Substitutions in a nanobody against a glutaredoxin family protein

The target is a glutaredoxin family protein from Bacilli.

Target sequence: MKVLFYTKDHCSLCDDAMAFLYMLERDFHFDIEERDIYTNDTWLAEYQLRIPVVEVNGEQLDCEGMSYEALADLLKRAAHE

Starting nanobody, numbered sequentially along its chain: EVQVVESGGGLVQPGGSLRLSCAASGFGSYAKLYPVGWYRQAPGNQHERVAIIFRNDHKDYPDSVKGRFTISRDNAKNTGYLQMNSLKSEDTAVYYCATVISYYSRKYGAYWGQGTQVTVSS

Folding the sequences together gives this model.
Amino acid sequence: MKVLFYTKDHCSLCDDAMAFLYMLERDFHFDIEERDIYTNDTWLAEYQLRIPVVEVNGEQLDCEGMSYEALADLLKRAAHE
Amino acid sequence: EVQVVESGGGLVQPGGSLRLSCAASGFGSYAKLYPVGWYRQAPGNQHERVAIIFRNDHKDYPDSVKGRFTISRDNAKNTGYLQMNSLKSEDTAVYYCATVISYYSRKYGAYWGQGTQVTVSS
Repeated sequence: MKVLFYTKDHCSLCDDAMAFLYMLERDFHFDIEERDIYTNDTWLAEYQLRIPVVEVNGEQLDCEGMSYEALADLLKRAAHE
Repeated sequence: EVQVVESGGGLVQPGGSLRLSCAASGFGSYAKLYPVGWYRQAPGNQHERVAIIFRNDHKDYPDSVKGRFTISRDNAKNTGYLQMNSLKSEDTAVYYCATVISYYSRKYGAYWGQGTQVTVSS
């Protein structure tokens, strides 16, 4: 499955979310596509107040809901059983 | 170059205590800037996070261990700890320490130890 990760440089919350994703690779198989919001005006306009944002199959988890458990639940819902 | 090594596992009776250690090396002086997590796996299961300490020293635990397990670290020694009290048979697992390092420009490295066995037998 593909995981979209909206991020920027110098973002400690983004680093924490990426750490969670790297740890979750032990239990789930996915590919991370990083999207630096400063390289795309549409992404910057949409996400600059919400980063880090993780999106899988159109479902998003943003900075307000970010946790290891929330990401694990998102990935579990996205994975075919 | 970068290494993470767990120690302190063993056999203990229900109600007992163990203290796990996670020694990290190869990071230079920067290791204290990364989260440290403890994870466990029983055969046939996914890894369960049992503790994390974030860069700002915020600590978080799942309900299954909250109040019984305490994570800490000694930044001067690049060592993390997991104090496990009131152990139960369902705590039997291989326990792993893990960390993720950001180098630059979102280049990351994930580092897991070899695991240490904790067995709680009545």

All structures and changes in binding described here are computed predictions, not measurements.

The first mutant changes the nanobody's leucine 33 to isoleucine, and the modelled interface improves. Neither side chain makes lasting contact with the target from this CDR1 position. New contacts appear elsewhere: binder Asp60 meets target Tyr68, and binder Ser105 and Arg106 reach target Asp9 and Lys8, respectively. The benefit is therefore probably indirect, perhaps a shift in how the loops sit. This mutant becomes the running best.

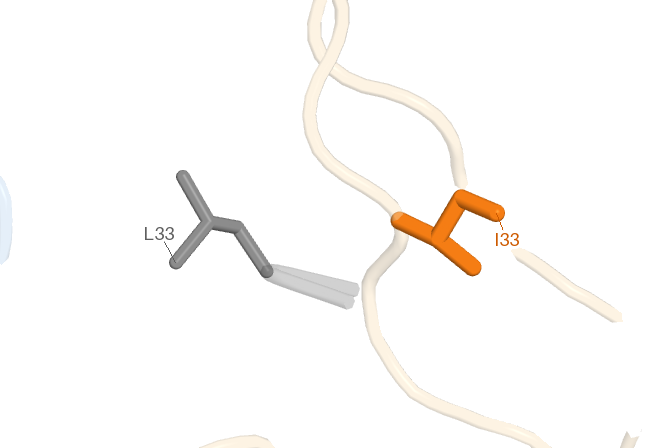
Leucine 33 to isoleucine, with the old side chain gray and the new one orange; target residues, blue in close-ups, are too distant to be drawn here. Dashes in these pictures mark polar contacts in a single prediction; some don't hold up in repeat predictions, and the text doesn't count them.

Changing tyrosine 108 to phenylalanine in CDR3 lowers predicted affinity. The tyrosine lies against target Asp15, Met18 and Tyr22 and hydrogen bonds to Asp15. Phenylalanine keeps the ring but lacks the hydroxyl, which suggests that the bond matters, although the mutant cannot be placed reliably on the target. Tyr108 stays.

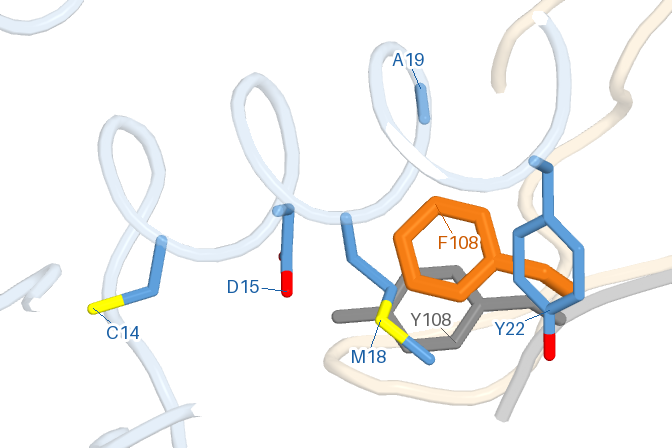
Tyrosine 108 to phenylalanine, with target Asp15, Met18 and Tyr22.

The next mutant combines glycine 37 to threonine, arginine 55 to glycine and arginine 106 to asparagine. Predicted affinity is far lower, and none is kept. In the running best, Gly37 grazes target Met23, Arg55 forms a salt bridge with target Asp16, and Arg106 pairs with target Asp9, Glu34 and Asp36. Removing positive charges from this acidic surface is a plausible cause, but the mutant's pose is uncertain and the three effects cannot be separated.

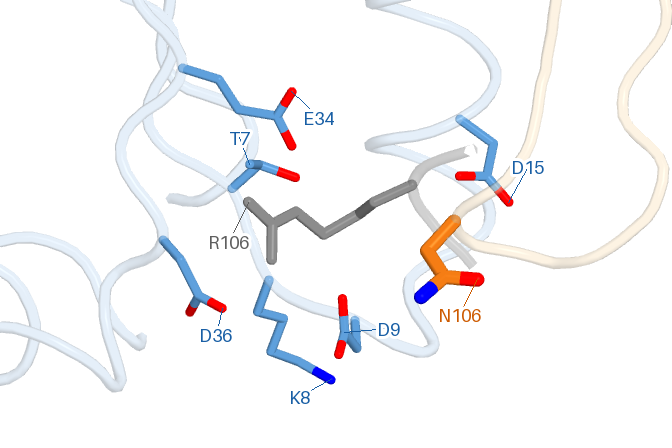
Arginine 106 to asparagine, with target Asp9, Glu34 and Asp36.

With tyrosine 34 to asparagine, phenylalanine 54 to methionine and arginine 55 to threonine, the modelled interface deteriorates. Beforehand, Tyr34 rests on target Asp15, Phe54 contacts target Phe20 and Tyr68, and Arg55 pairs with target Asp16. The loss of either ring or of the charge could be responsible, and no dependable pose emerges to distinguish them. The running best is unchanged.

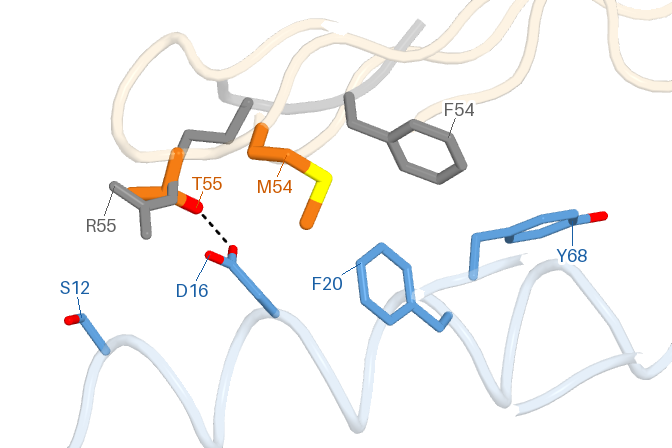
Phenylalanine 54 to methionine and arginine 55 to threonine, with target Asp16, Phe20 and Tyr68.

Phenylalanine 54 to leucine, made alone in CDR2, gives lower predicted affinity and is set aside. Leucine is still hydrophobic, but it may be too small to span target Phe20 and Tyr68 as the ring does. The mutant's own contacts are too uncertain to confirm this.

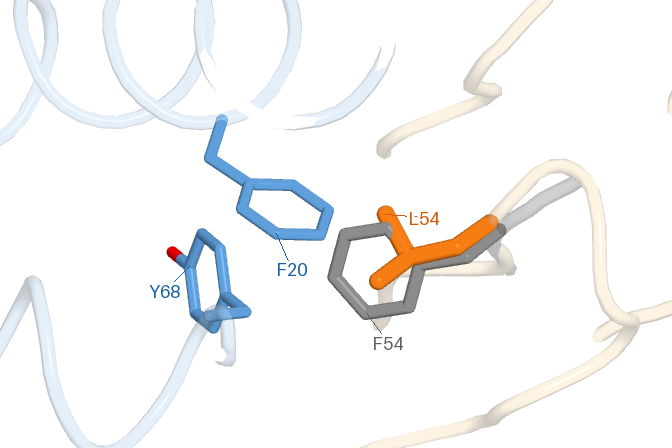
Phenylalanine 54 to leucine, overlaid on the earlier pose, with target Phe20 and Tyr68.

Another mutant carries isoleucine 52 to phenylalanine, serine 105 to tyrosine and tyrosine 108 to leucine, and its modelled interface deteriorates sharply. In the running best, Ile52 sits against target Met23 and Tyr68, while Ser105 touches the target's Asp9 and His10 loop and hydrogen bonds to the His10 backbone. Larger rings might crowd both sites, and leucine cannot supply the hydroxyl that bonds to target Asp15. Without a trustworthy pose these remain possibilities, and all three substitutions are dropped.

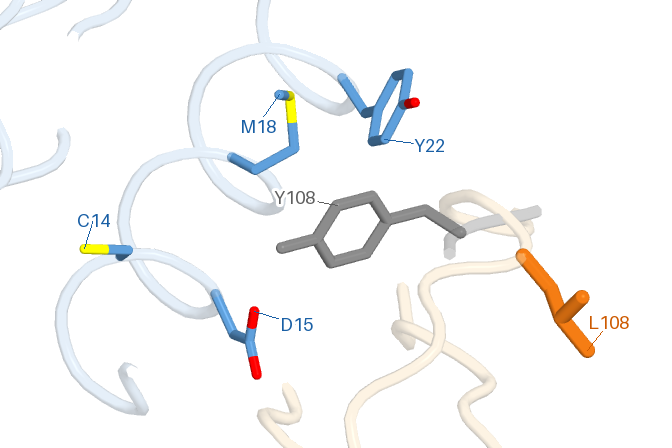
Tyrosine 108 to leucine, with target Asp15, Met18 and Tyr22.

When CDR2 changes by histidine 58 to lysine, predicted affinity is lower. The histidine only brushes target Glu69. A positive charge near that glutamate might seem helpful, yet the mutant has no well-defined placement, and the contacts do not explain the loss. His58 stays.

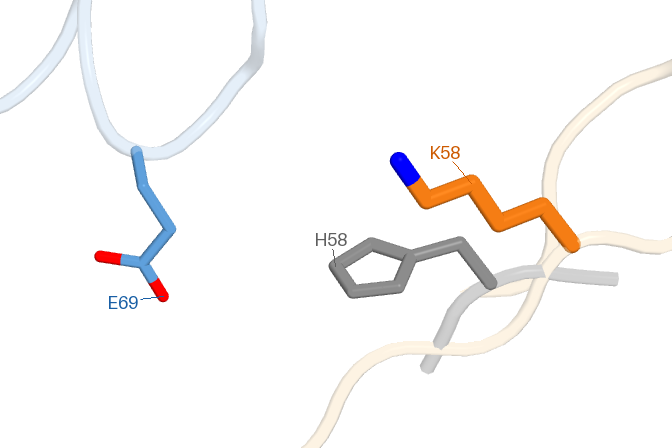
Histidine 58 to lysine, with target Glu69.

Serine 105 to asparagine, in CDR3, leaves predicted affinity about the same. Asparagine loses the hydrogen bond to the target's His10 backbone and scarcely reaches Asp9, while binder Asp60 parts from target Tyr68. These contacts apparently contribute little. The running best keeps its serine.

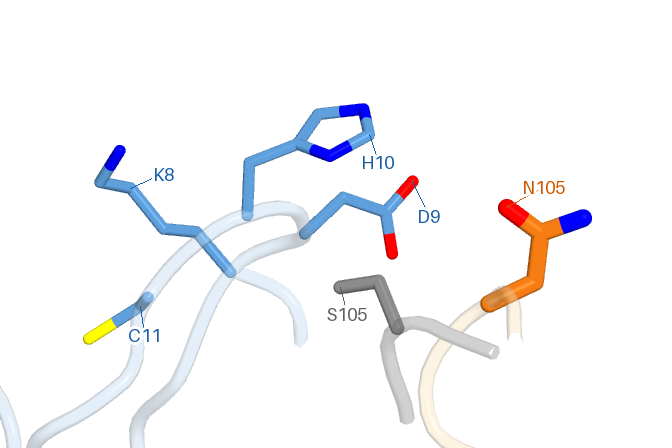
Serine 105 to asparagine, with target Lys8, Asp9, His10 and Cys11.

In CDR1, tyrosine 34 to isoleucine improves the modelled interface. The tyrosine contacts only target Asp15, whereas isoleucine keeps that contact and adds Ala19, one helical turn along. A branched aliphatic side chain probably fits more snugly beside the alanine's methyl group. The running best now carries Ile33 and Ile34.

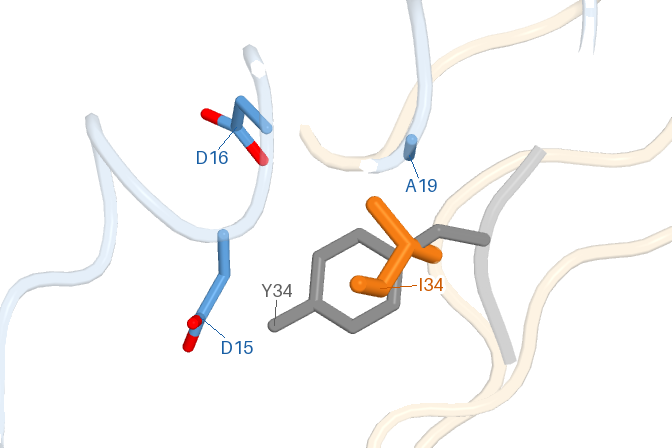
Tyrosine 34 to isoleucine, with target Asp15, Asp16 and Ala19.

Arginine 55 to valine, alanine 98 to valine and valine 100 to phenylalanine together give much lower predicted affinity and are discarded. In the running best, Ala98 lies against target Met23, and Val100 against target Ala19 and Tyr22. Enlarging these CDR3 residues may hold the nanobody away from the helix, while valine 55 cannot form the salt bridge to target Asp16. The pose is unresolved, and no single substitution can be blamed.

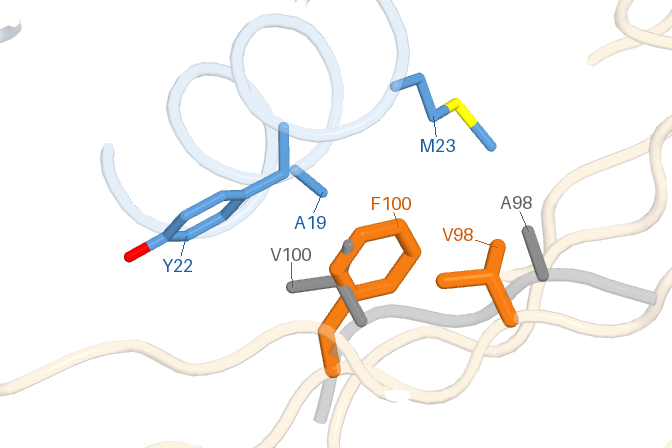
Valine 100 to phenylalanine and alanine 98 to valine, with target Ala19, Tyr22 and Met23.

The following mutant joins arginine 55 to leucine, arginine 106 to glycine and tyrosine 108 to phenylalanine. The modelled interface deteriorates greatly, so the running best stands. Each substitution removes a partner for target carboxylates: Arg55 for Asp16, Arg106 for Asp9, Glu34 and Asp36, and the Tyr108 hydroxyl for Asp15. No reliable pose results, but the outcome suggests that this acidic region needs polar partners.

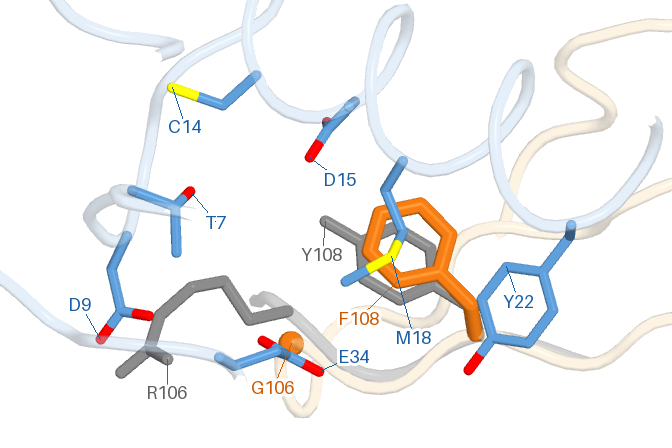
Tyrosine 108 to phenylalanine and arginine 106 to glycine, with target Asp9, Asp15, Tyr22 and Glu34.

Phenylalanine 54 to leucine returns, now alongside Ile34, and predicted affinity is again lower. Leucine keeps target Phe20 but loses Tyr68, and binder Asp60 also leaves Tyr68 for target Glu69, a like charge. Poorer coverage of Tyr68 is a likely cost, and the substitution is not kept.

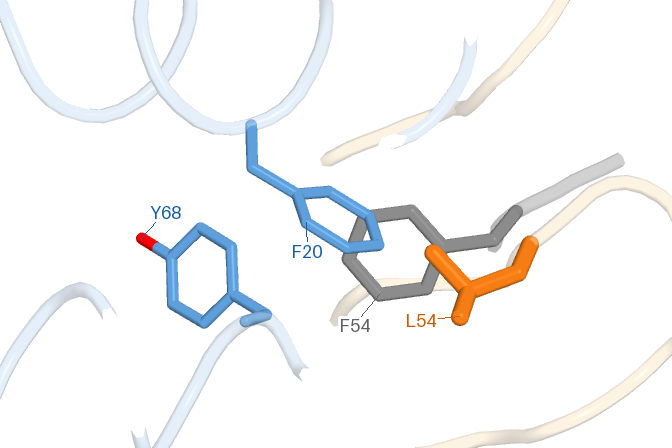
Phenylalanine 54 to leucine, with target Phe20 and Tyr68.

Tyrosine 108 to phenylalanine is also repeated on this running best, and the modelled interface deteriorates. The ring still meets target Asp15, Met18 and Tyr22, and only the hydrogen bond to Asp15 disappears. This comparison points more directly to the value of the hydroxyl. The tyrosine is retained.

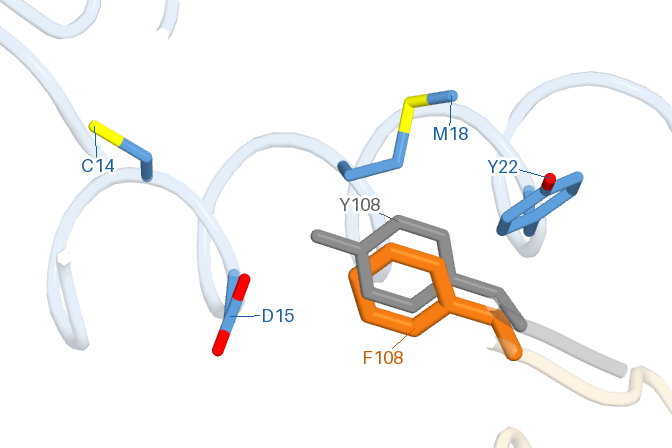
Tyrosine 108 to phenylalanine, with target Cys14, Asp15, Met18 and Tyr22.

The next mutant combines tyrosine 30 to glycine, proline 35 to leucine and phenylalanine 54 to leucine. Predicted affinity is far higher, and it becomes the running best. Position 30 has no consistent target contact before or after. In CDR1, Leu35 keeps the proline's contacts with target Ala19 and Met23 and adds Phe20, while Leu54 stays on Phe20 and exchanges target Tyr68 for Asp16. In the binder's framework, Arg49 gains a salt bridge to target Glu69, and Trp112 reaches Met23. Meanwhile binder Tyr39 loses its hydrogen bond to the Met23 backbone and its contact with target Arg26, and binder Ile52 leaves Met23.

Because Leu54 alone is unfavorable, the gain presumably depends on its companions. Leu35 may fill space beside Phe20 and let the surfaces settle differently, but neither it nor Gly30 is tested alone, so the credit belongs to the combination.

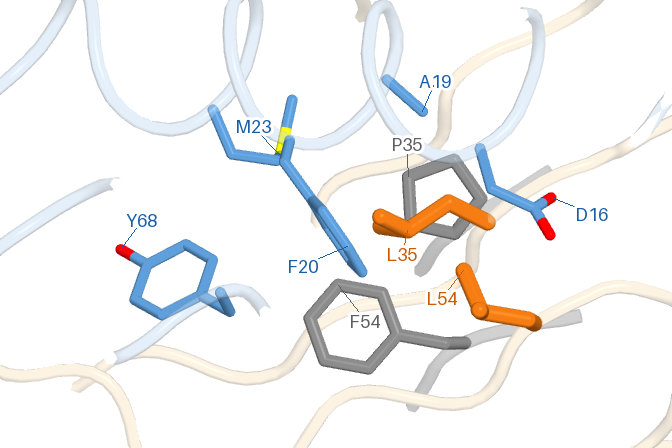
Proline 35 to leucine and phenylalanine 54 to leucine, with target Asp16, Ala19, Phe20, Met23 and Tyr68.

Changing leucine 54 to histidine makes the modelled interface deteriorate severely. Histidine still touches target Phe20 but loses Asp16, and target Met23 loses binder Ala98 and Val100 while regaining Ile52. The polar ring probably suits Phe20 less well than a hydrophobic side chain and may unsettle the neighboring packing. Leu54 stays.

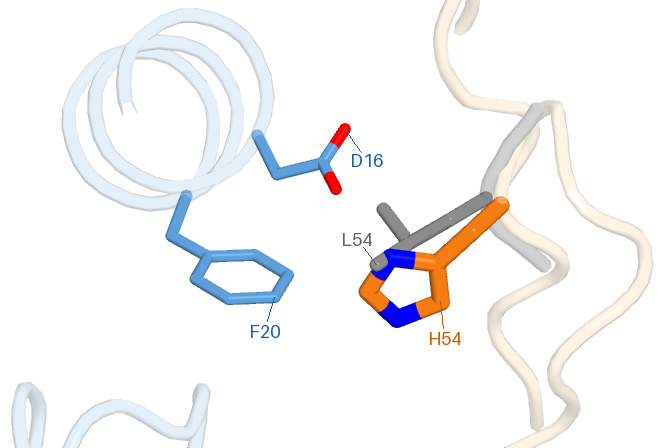
Leucine 54 to histidine, with target Asp16 and Phe20.

With tyrosine 108 to leucine as the only substitution, predicted affinity is far lower, and the running best is unchanged. Leucine reaches target Met18 and Tyr22 but loses Asp15 entirely. Binder Val100 also leaves Tyr22, and Ser105 loses target Asp9 and the His10 backbone bond. Taken with the milder losses for phenylalanine, this suggests that the ring helps position CDR3 while the hydroxyl secures Asp15.

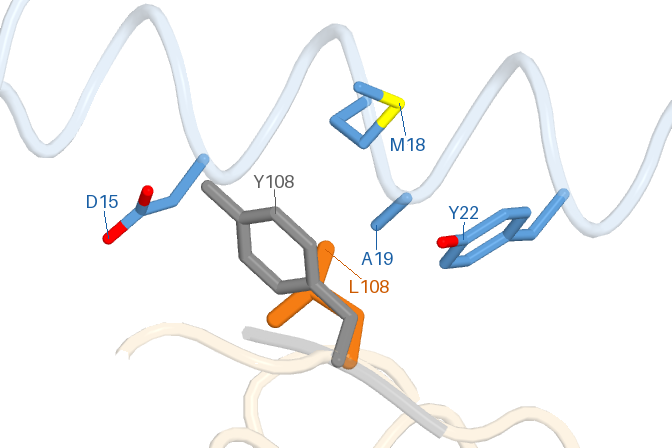
Tyrosine 108 to leucine, with target Asp15, Met18, Ala19 and Tyr22.

The best design overall carries tyrosine 30 to glycine, leucine 33 to isoleucine, tyrosine 34 to isoleucine, proline 35 to leucine and phenylalanine 54 to leucine. Its interface is modelled with confidence, and its predicted affinity is far higher than that of the starting nanobody.

Final sequence: EVQVVESGGGLVQPGGSLRLSCAASGFGSGAKIILVGWYRQAPGNQHERVAIILRNDHKDYPDSVKGRFTISRDNAKNTGYLQMNSLKSEDTAVYYCATVISYYSRKYGAYWGQGTQVTVSS

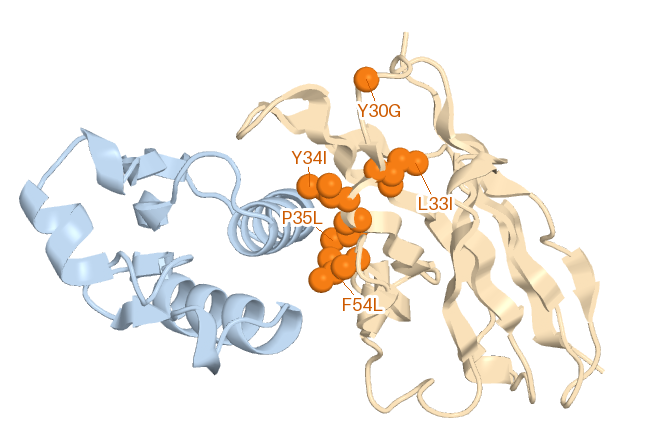
The final complex, with the target pale blue, the binder pale orange and side chains that differ from the start as orange spheres.

The predictions favor a binder that covers the target's helical patch of Ala19, Phe20, Tyr22 and Met23 with moderately sized hydrophobic side chains: Ile34, Leu35, Leu54, Ala98 and Val100, supported by framework Tyr39 and Trp112. Leucine is favored at position 54 only in the company of Gly30 and Leu35, and phenylalanine does better without them. Ile33 appears to help indirectly. Around this patch, the favored design supplies partners for the target's acidic residues. The clearest case is Tyr108, with both ring and hydroxyl, against Asp15. Binder Arg106 also pairs with Asp9, Glu34 and Asp36, Arg49 with Glu69, and His47 with Asp27, although their separate contributions are untested.

The predictions disfavor phenylalanine or leucine at binder position 108, histidine at 54 and lysine at 58. Less certainly, since the evidence comes from combined substitutions, they also disfavor removing the arginines at 55 and 106 or adding bulk at 52, 98 and 100.